# Nanobody mutants against a RelE/ParE family toxin

The target is a type II toxin-antitoxin system RelE/ParE family toxin from Robertmurraya.

Target sequence: MEKILKQTEKKNKHLYSELIKKRQEIVNDPLIGTKLKGDLKEFRSLDFKFKGHELRICYAYYQEDNHVVFLYAGTRENFYDEVKRYVNR

Starting nanobody, numbered sequentially along the chain: EVQLVESGGGLVQAGESLRLSCAASGSILGILYWGWYRQPPGKQREGVAAIFIDGSTKYAESVKGRFAISKANAKNTVYLQMNSLRPEDTAVYYCKVALLGAKYWGQGTQVTVSS

Structure prediction before any mutation:
Amino acid sequence: MEKILKQTEKKNKHLYSELIKKRQEIVNDPLIGTKLKGDLKEFRSLDFKFKGHELRICYAYYQEDNHVVFLYAGTRENFYDEVKRYVNR
Amino acid sequence: EVQLVESGGGLVQAGESLRLSCAASGSILGILYWGWYRQPPGKQREGVAAIFIDGSTKYAESVKGRFAISKANAKNTVYLQMNSLRPEDTAVYYCKVALLGAKYWGQGTQVTVSS
């Protein structure tokens, strides 16, 4: 997640600002995202539009710790595989 | 199936340091977090430290500033650096790993701190 943010900040400051805003929304209300299905059911995603494209932020909410961990942000294409790649890295 | 093996426990004097290690073996698919827990003599198991997939950490208040959790992802290993040890830190220390859909516990390693 942090690597994606650093690259986005350099390449597209407007997208970066939107990603930061969405991260804050999730921190303020970690249940706002929808639980993923299948073997990723412990994770949530928040969907949003940016300049006509559908984007997703994937995160984990550790409720006992009240702690949010951001995993991935990107388009819906290959989203499941990208999340699994990040978790397995 | 995952097996966790703790090491690095032992007998030390108050004020000294120990470093615990916990290595995972077997099939590892997606480590979500590592935790260290301890069970003092005659007491319930309590949380000590956790490190999450993004590298963020949390500590029990009683160990903040003295203990440090870290991980070596390439080795499937988590560490607990324990500094300025006190007699009340005496316990069996357990590691825990959370994977997608499963959690595993180690067998424990004894840490004894004498005054």

All structures and binding outcomes described here are computed predictions, not measurements.

## G30I/G101R

The starting nanobody is the first baseline, the best design so far against which a mutant is compared. Its pose is uncertain, so G30 in CDR1 and G101 in CDR3 have no assignable contacts. Replacing them with isoleucine and arginine lowers predicted affinity. The mutant's placement is also unreliable, leaving no structural explanation.

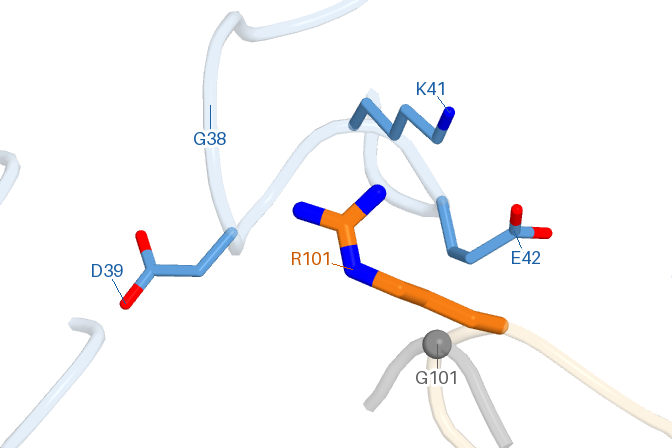
G101R near target G38, D39, K41 and E42, with the old side chain gray, the new one orange and target residues blue. Throughout, dashed lines are the polar contacts of just the one model drawn; the text counts only contacts that most of the models share.

## Y33W/L99D

These mutations enlarge the CDR1 aromatic Y33 and put an acid in place of CDR3 L99, neither of which has known partners. The mutant ranks lower. Its pose remains unresolved, so the effects of bulk and charge cannot be traced.

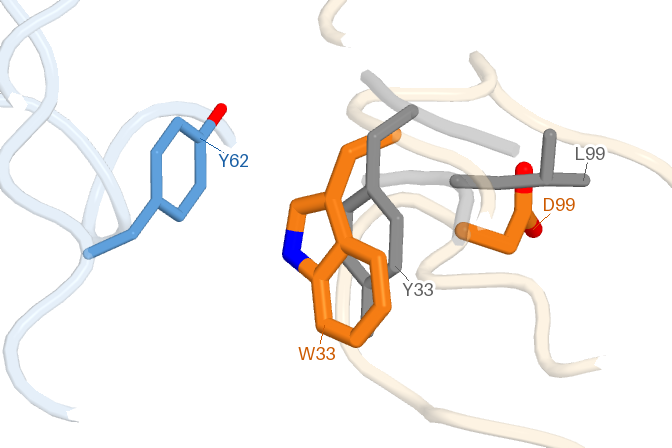
Y33W/L99D with target Y62.

## L100Y

CDR3 L100, also without established contacts, becomes tyrosine. The modelled interaction gets weaker, and the larger ring brings no dependable pose.

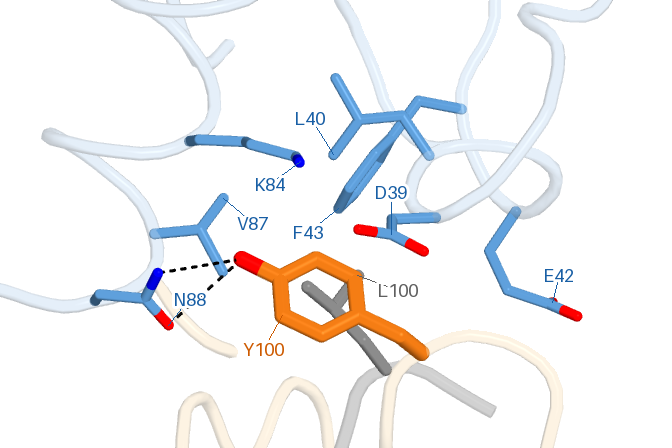
L100Y with target D39, L40, E42, F43 and V87.

## Y33F/F52L

Y33 loses its hydroxyl, and F52 in CDR2 shrinks to leucine; neither has defined partners beforehand. The mutant ranks far higher and becomes the baseline. A clear pose emerges, with F33 against target Y62, D65 and H67, and L52 against target H67. A plain ring beside a smaller aliphatic side chain may fit this surface better, although the two contributions cannot be separated.

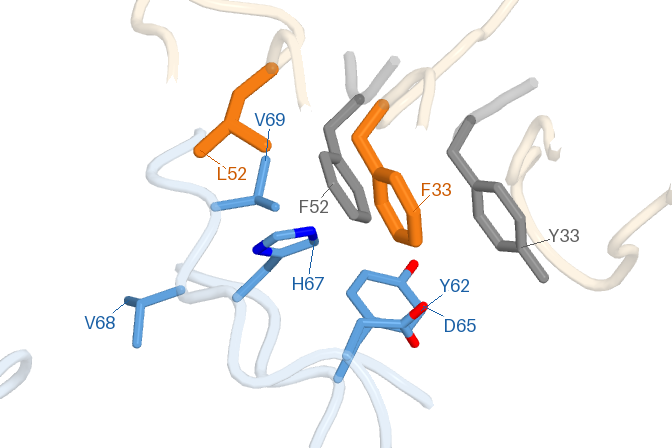
Y33F/F52L with target Y62, D65, H67 and V69.

## G30Y/F33K

G30, whose backbone hydrogen-bonds to that of target V87, becomes tyrosine, while lysine replaces the F33 ring lying against target Y62, D65 and H67. Predicted affinity is much lower, and the pose is no longer reliable. Loss of aromatic packing is a plausible cause, as is crowding at position 30.

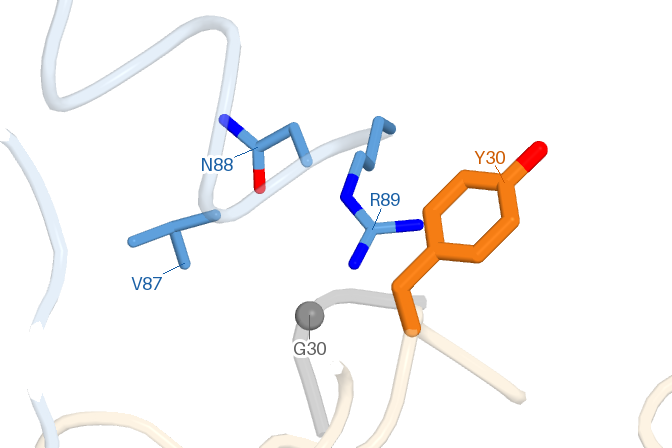
G30Y, overlaid on the baseline pose, with target V87, N88 and R89.

## I53L/L100R

CDR2 I53 rests against target Y86 and makes a backbone hydrogen bond to R89, while L100 touches target E42 and F43. With leucine and arginine in their places, predicted affinity is about the same, and the baseline stays.

L53 lies against target V69 and L71. R100 forms a salt bridge with target D39, hydrogen-bonds to the D39 backbone and N88, and contacts F43 and V87. Binder D54 also pairs with target R23, but G30 and L32 both lose target V87. The gains and losses may cancel.

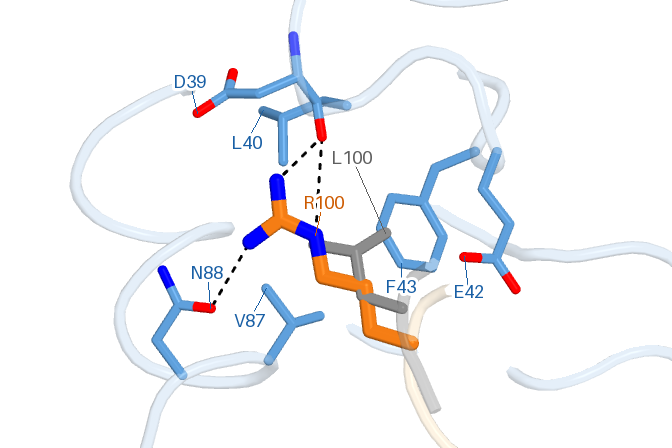
L100R with target D39, E42, F43, V87 and N88.

## L100F/G101R

Phenylalanine replaces L100 beside target E42 and F43, and arginine replaces G101, whose backbone hydrogen-bonds to target E42. The pair is predicted to weaken binding. F100 meets target L40, F43 and V87, and R101 forms a salt bridge with D39. These apparently fail to offset the lost E42 contacts and the lost bond from binder I53 to target R89.

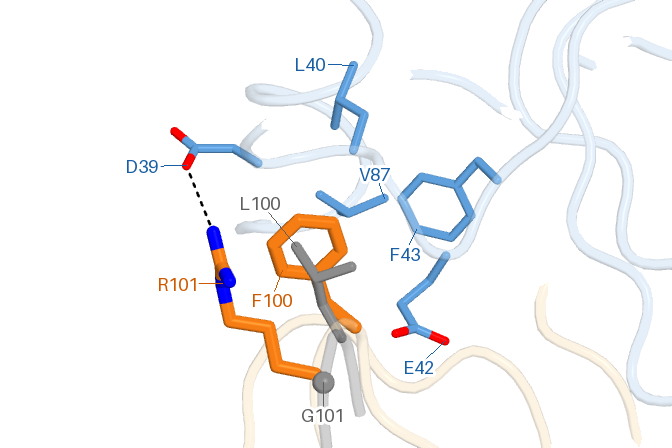
L100F/G101R with target D39, L40, E42, F43 and V87.

## L100H

Histidine alone replaces L100, the neighbor of target E42 and F43. This mutant ranks far lower and cannot be placed with confidence. Exchanging a hydrophobic side chain for a polar ring is costly in this background, but no contacts are available to show why.

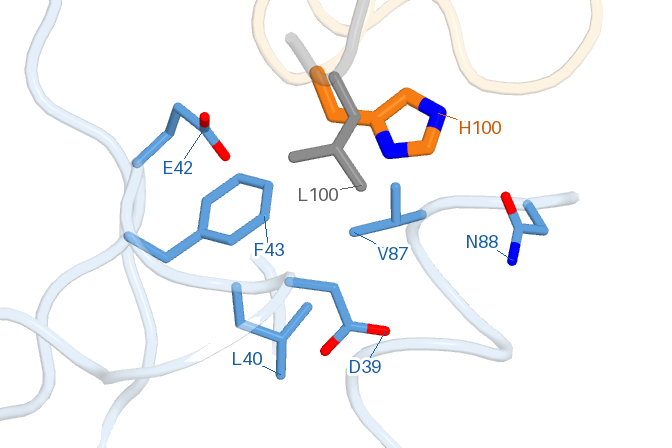
L100H with target D39, L40, E42, F43, V87 and N88.

## L32I/L100P

CDR1 L32, nestled among target F43, Y62 and V87, becomes isoleucine, and L100, next to target E42 and F43, becomes proline. The modelled interaction gets much weaker, with no settled pose. Branching nearer the backbone could disturb CDR1, or proline could distort CDR3.

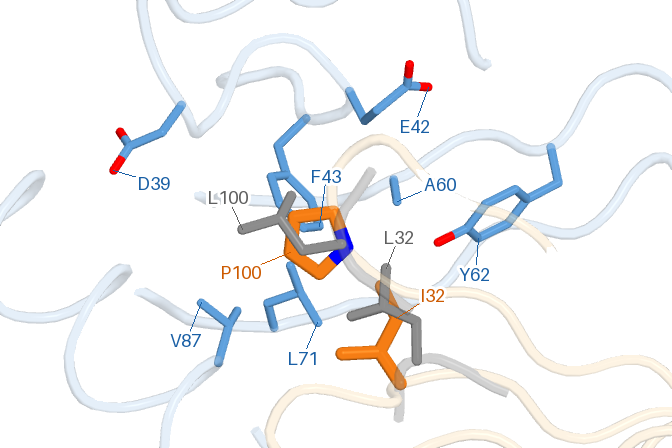
L32I/L100P with target E42, F43, Y62 and V87.

## K96N

K96 at the base of CDR3 forms a salt bridge with target D65. Changing it to asparagine sharply lowers predicted affinity and leaves the pose uncertain. Asparagine is shorter and neutral, so this single mutation suggests that the charge pair helps anchor the nanobody.

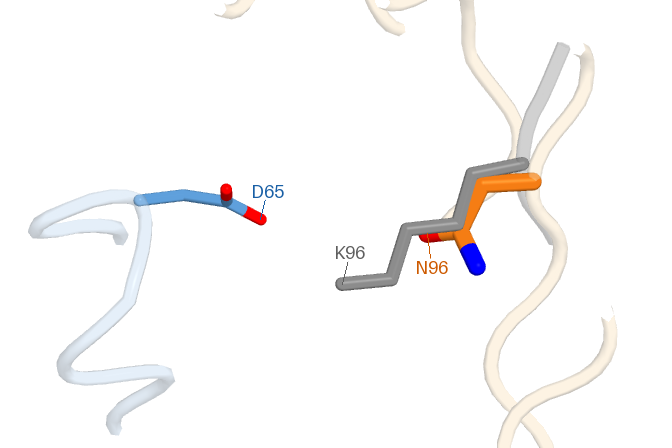
K96N with target D65.

## G30L/K58R

Leucine replaces G30, which shares a backbone hydrogen bond with target V87, and arginine replaces CDR2 K58, which grazes target H67. The mutant ranks lower.

L30 touches V87 without the hydrogen bond, and R58 remains marginal. Binder L32 loses target V87, and binder I53 its bond to R89. New salt bridges from binder D54 and K103 to target R23 and E64, respectively, seem not to compensate.

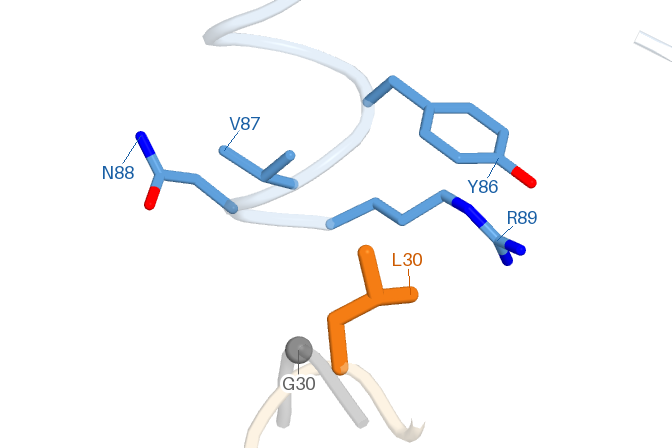
G30L with target Y86, V87, N88 and R89.

## L29K

CDR1 L29, which has no persistent target contact, becomes lysine. Predicted affinity is higher, and the mutation is carried forward. K29 only brushes target V87 and N88, while binder K58 settles against target H67. A flexible, charged side chain may suit this peripheral position better than leucine, though such light contacts do not fully explain the gain.

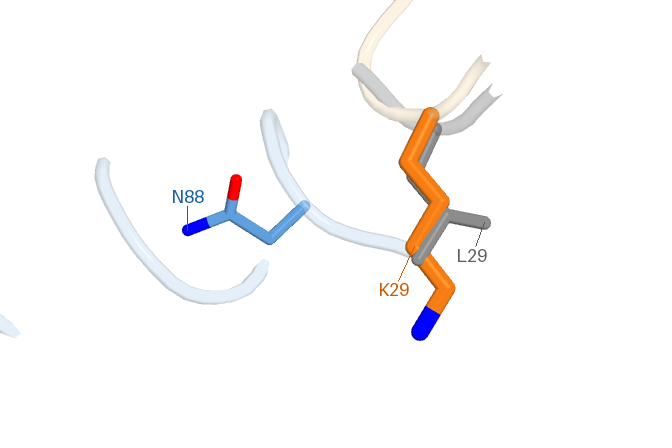
L29K with target N88.

## L99V

L99, in only glancing contact with target E42, is shortened to valine. The ranking is essentially unchanged, and the baseline is kept. V99 is equally distant, and binder K58 loses target H67. Position 99 appears to contribute little direct packing.

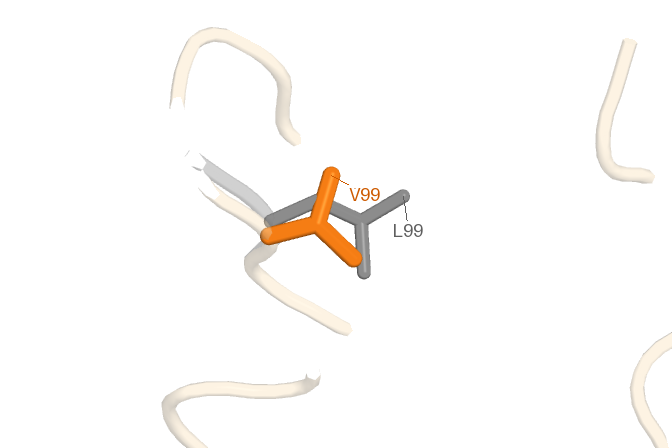
L99V, with no target residue close enough to be drawn.

## D54T/L100V

CDR2 D54 forms a salt bridge with target R23 but also lies near the like-charged E2. It becomes threonine, while L100, against target E42 and F43, becomes valine. Together they are predicted to weaken binding greatly. T54 touches E2, and V100 touches F43 and V87. Losing the R23 pairing and the E42 contact may outweigh any relief of repulsion.

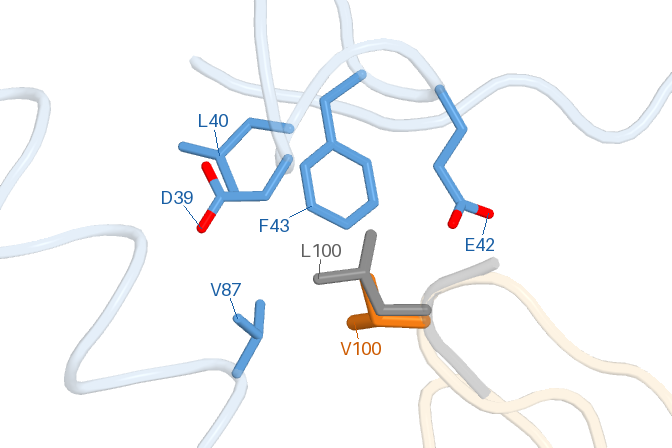
L100V with target D39, L40, E42, F43 and V87.

## F33I/G101K

Isoleucine replaces F33, which contacts target Y62, D65 and H67, and lysine replaces G101, the backbone partner of target E42. The mutant ranks much lower and has no trustworthy pose. A branched side chain may substitute poorly for the flat ring, or CDR3 may need the flexibility of glycine.

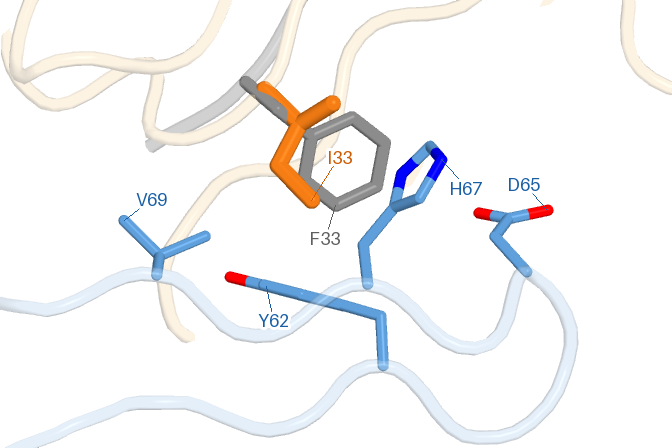
F33I with target Y62, D65, H67 and V69.

## K29R/D54Y

K29, lightly touching target V87 and N88, becomes arginine; D54, paired with target R23 and close to E2, becomes tyrosine. Predicted affinity falls steeply. R29 lies against target R89, bringing like charges together, and Y54 meets E2 with no salt bridge to R23. Binder L32 and K58 also lose target V87 and H67, respectively. Both mutants lacking D54 fare poorly, which suggests the acid matters, though neither isolates it.

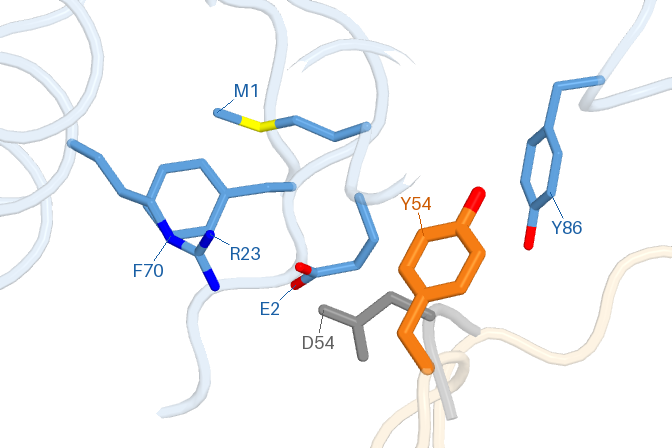
D54Y with target M1, E2, R23, F70 and Y86.

## L32A/I53L

L32, against target F43, Y62 and V87, is trimmed to alanine, and I53, against target V69 and Y86, becomes leucine. The modelled interaction gets weaker. A32 reaches target Y62 and V69, L53 keeps only V69, and binder L100 and G101 both lose target E42. Because I53L also appears in a mutant that ranks level with its baseline, lost bulk at position 32 is the likelier cause.

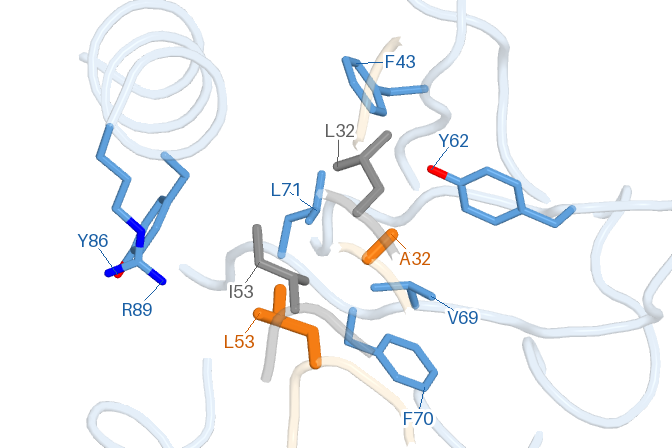
L32A/I53L with target F43, Y62, V69, L71 and Y86.

## G30S/L100H

Serine replaces G30, whose backbone bonds to target V87, and histidine replaces L100 beside target E42 and F43. The combination is predicted to strengthen binding and becomes the baseline.

S30 hydrogen-bonds to the backbones of target Y86 and R89 and touches V87. H100 hydrogen-bonds to target E42 and the D39 backbone while fitting against L40, F43 and V87. Binder K29 gains target N88 and binder K58 bonds to the target N66 backbone, although binder L32 loses target Y62 and V87.

L100H on its own ranks far lower in the earlier background, so histidine seems to depend on its surroundings. S30, K29 or both may favor a pose in which its polar ring finds partners.

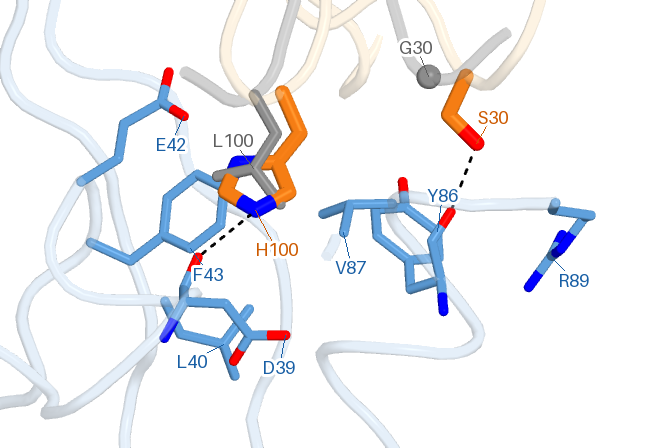
G30S/L100H with target D39, L40, E42, F43, Y86, V87 and R89.

## F33Y/H100L

Both positions revert to their starting residues: F33, against target Y62, D65 and H67, and H100, which bonds to target D39 and E42 and touches L40, F43 and V87. Predicted affinity is far lower.

Y33 keeps the Y62 and H67 contacts and hydrogen-bonds to D65, but L100 retains only E42 and F43. Binder K29 loses target N88, and binder S30 loses its bond to R89 while gaining one to V87. The missing histidine bonds may explain the drop, though the added hydroxyl could also contribute.

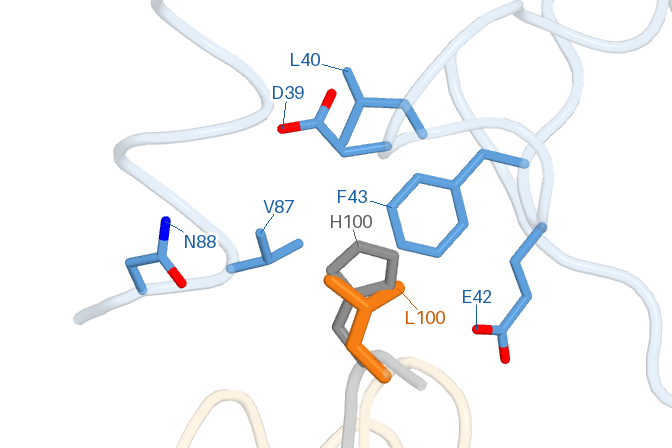
H100L with target D39, L40, E42, F43, V87 and N88.

## Final design and target preferences

The best design carries L29K/G30S/Y33F/F52L/L100H. It ranks far above the start and has a confidently predicted interface.

Final sequence: EVQLVESGGGLVQAGESLRLSCAASGSIKSILFWGWYRQPPGKQREGVAAILIDGSTKYAESVKGRFAISKANAKNTVYLQMNSLRPEDTAVYYCKVALHGAKYWGQGTQVTVSS

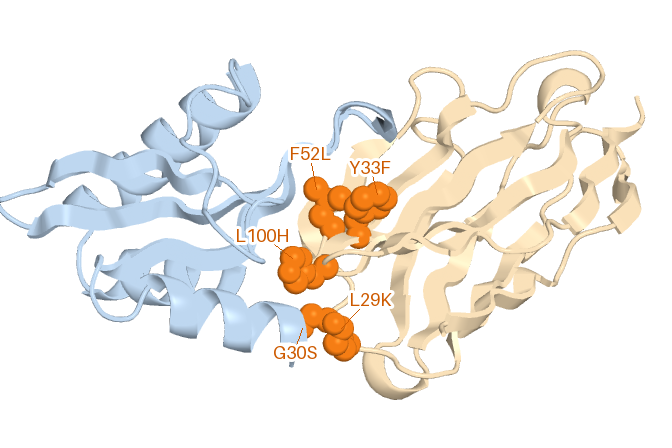
The final complex, with the target pale blue, the nanobody pale orange and side chains that differ from the start as orange spheres.

The predictions favor a hydrophobic center, with binder F33 and L52 covering the target surface around Y62, H67 and V69, binder L32 against target F43, and binder I53 against target Y86. Complementary charges flank it: binder K96 pairs with target D65, which also accepts a hydrogen bond from framework Y37, and binder D54 pairs with target R23.

The target's Y86–R89 stretch appears to suit a small polar residue at binder position 30 and lysine at 29. With those present, histidine at 100 offers both packing and hydrogen bonds around target D39–F43, while glycine at 101 keeps a backbone bond to target E42.

The predictions disfavor replacing K96 with asparagine. On the weaker evidence of paired mutations, they also disfavor bulky residues at 30, alanine at 32, nonaromatic residues at 33, neutral residues at 54 and long basic residues at 101. An added salt bridge does not by itself raise predicted affinity, particularly when existing packing or backbone hydrogen bonds are lost.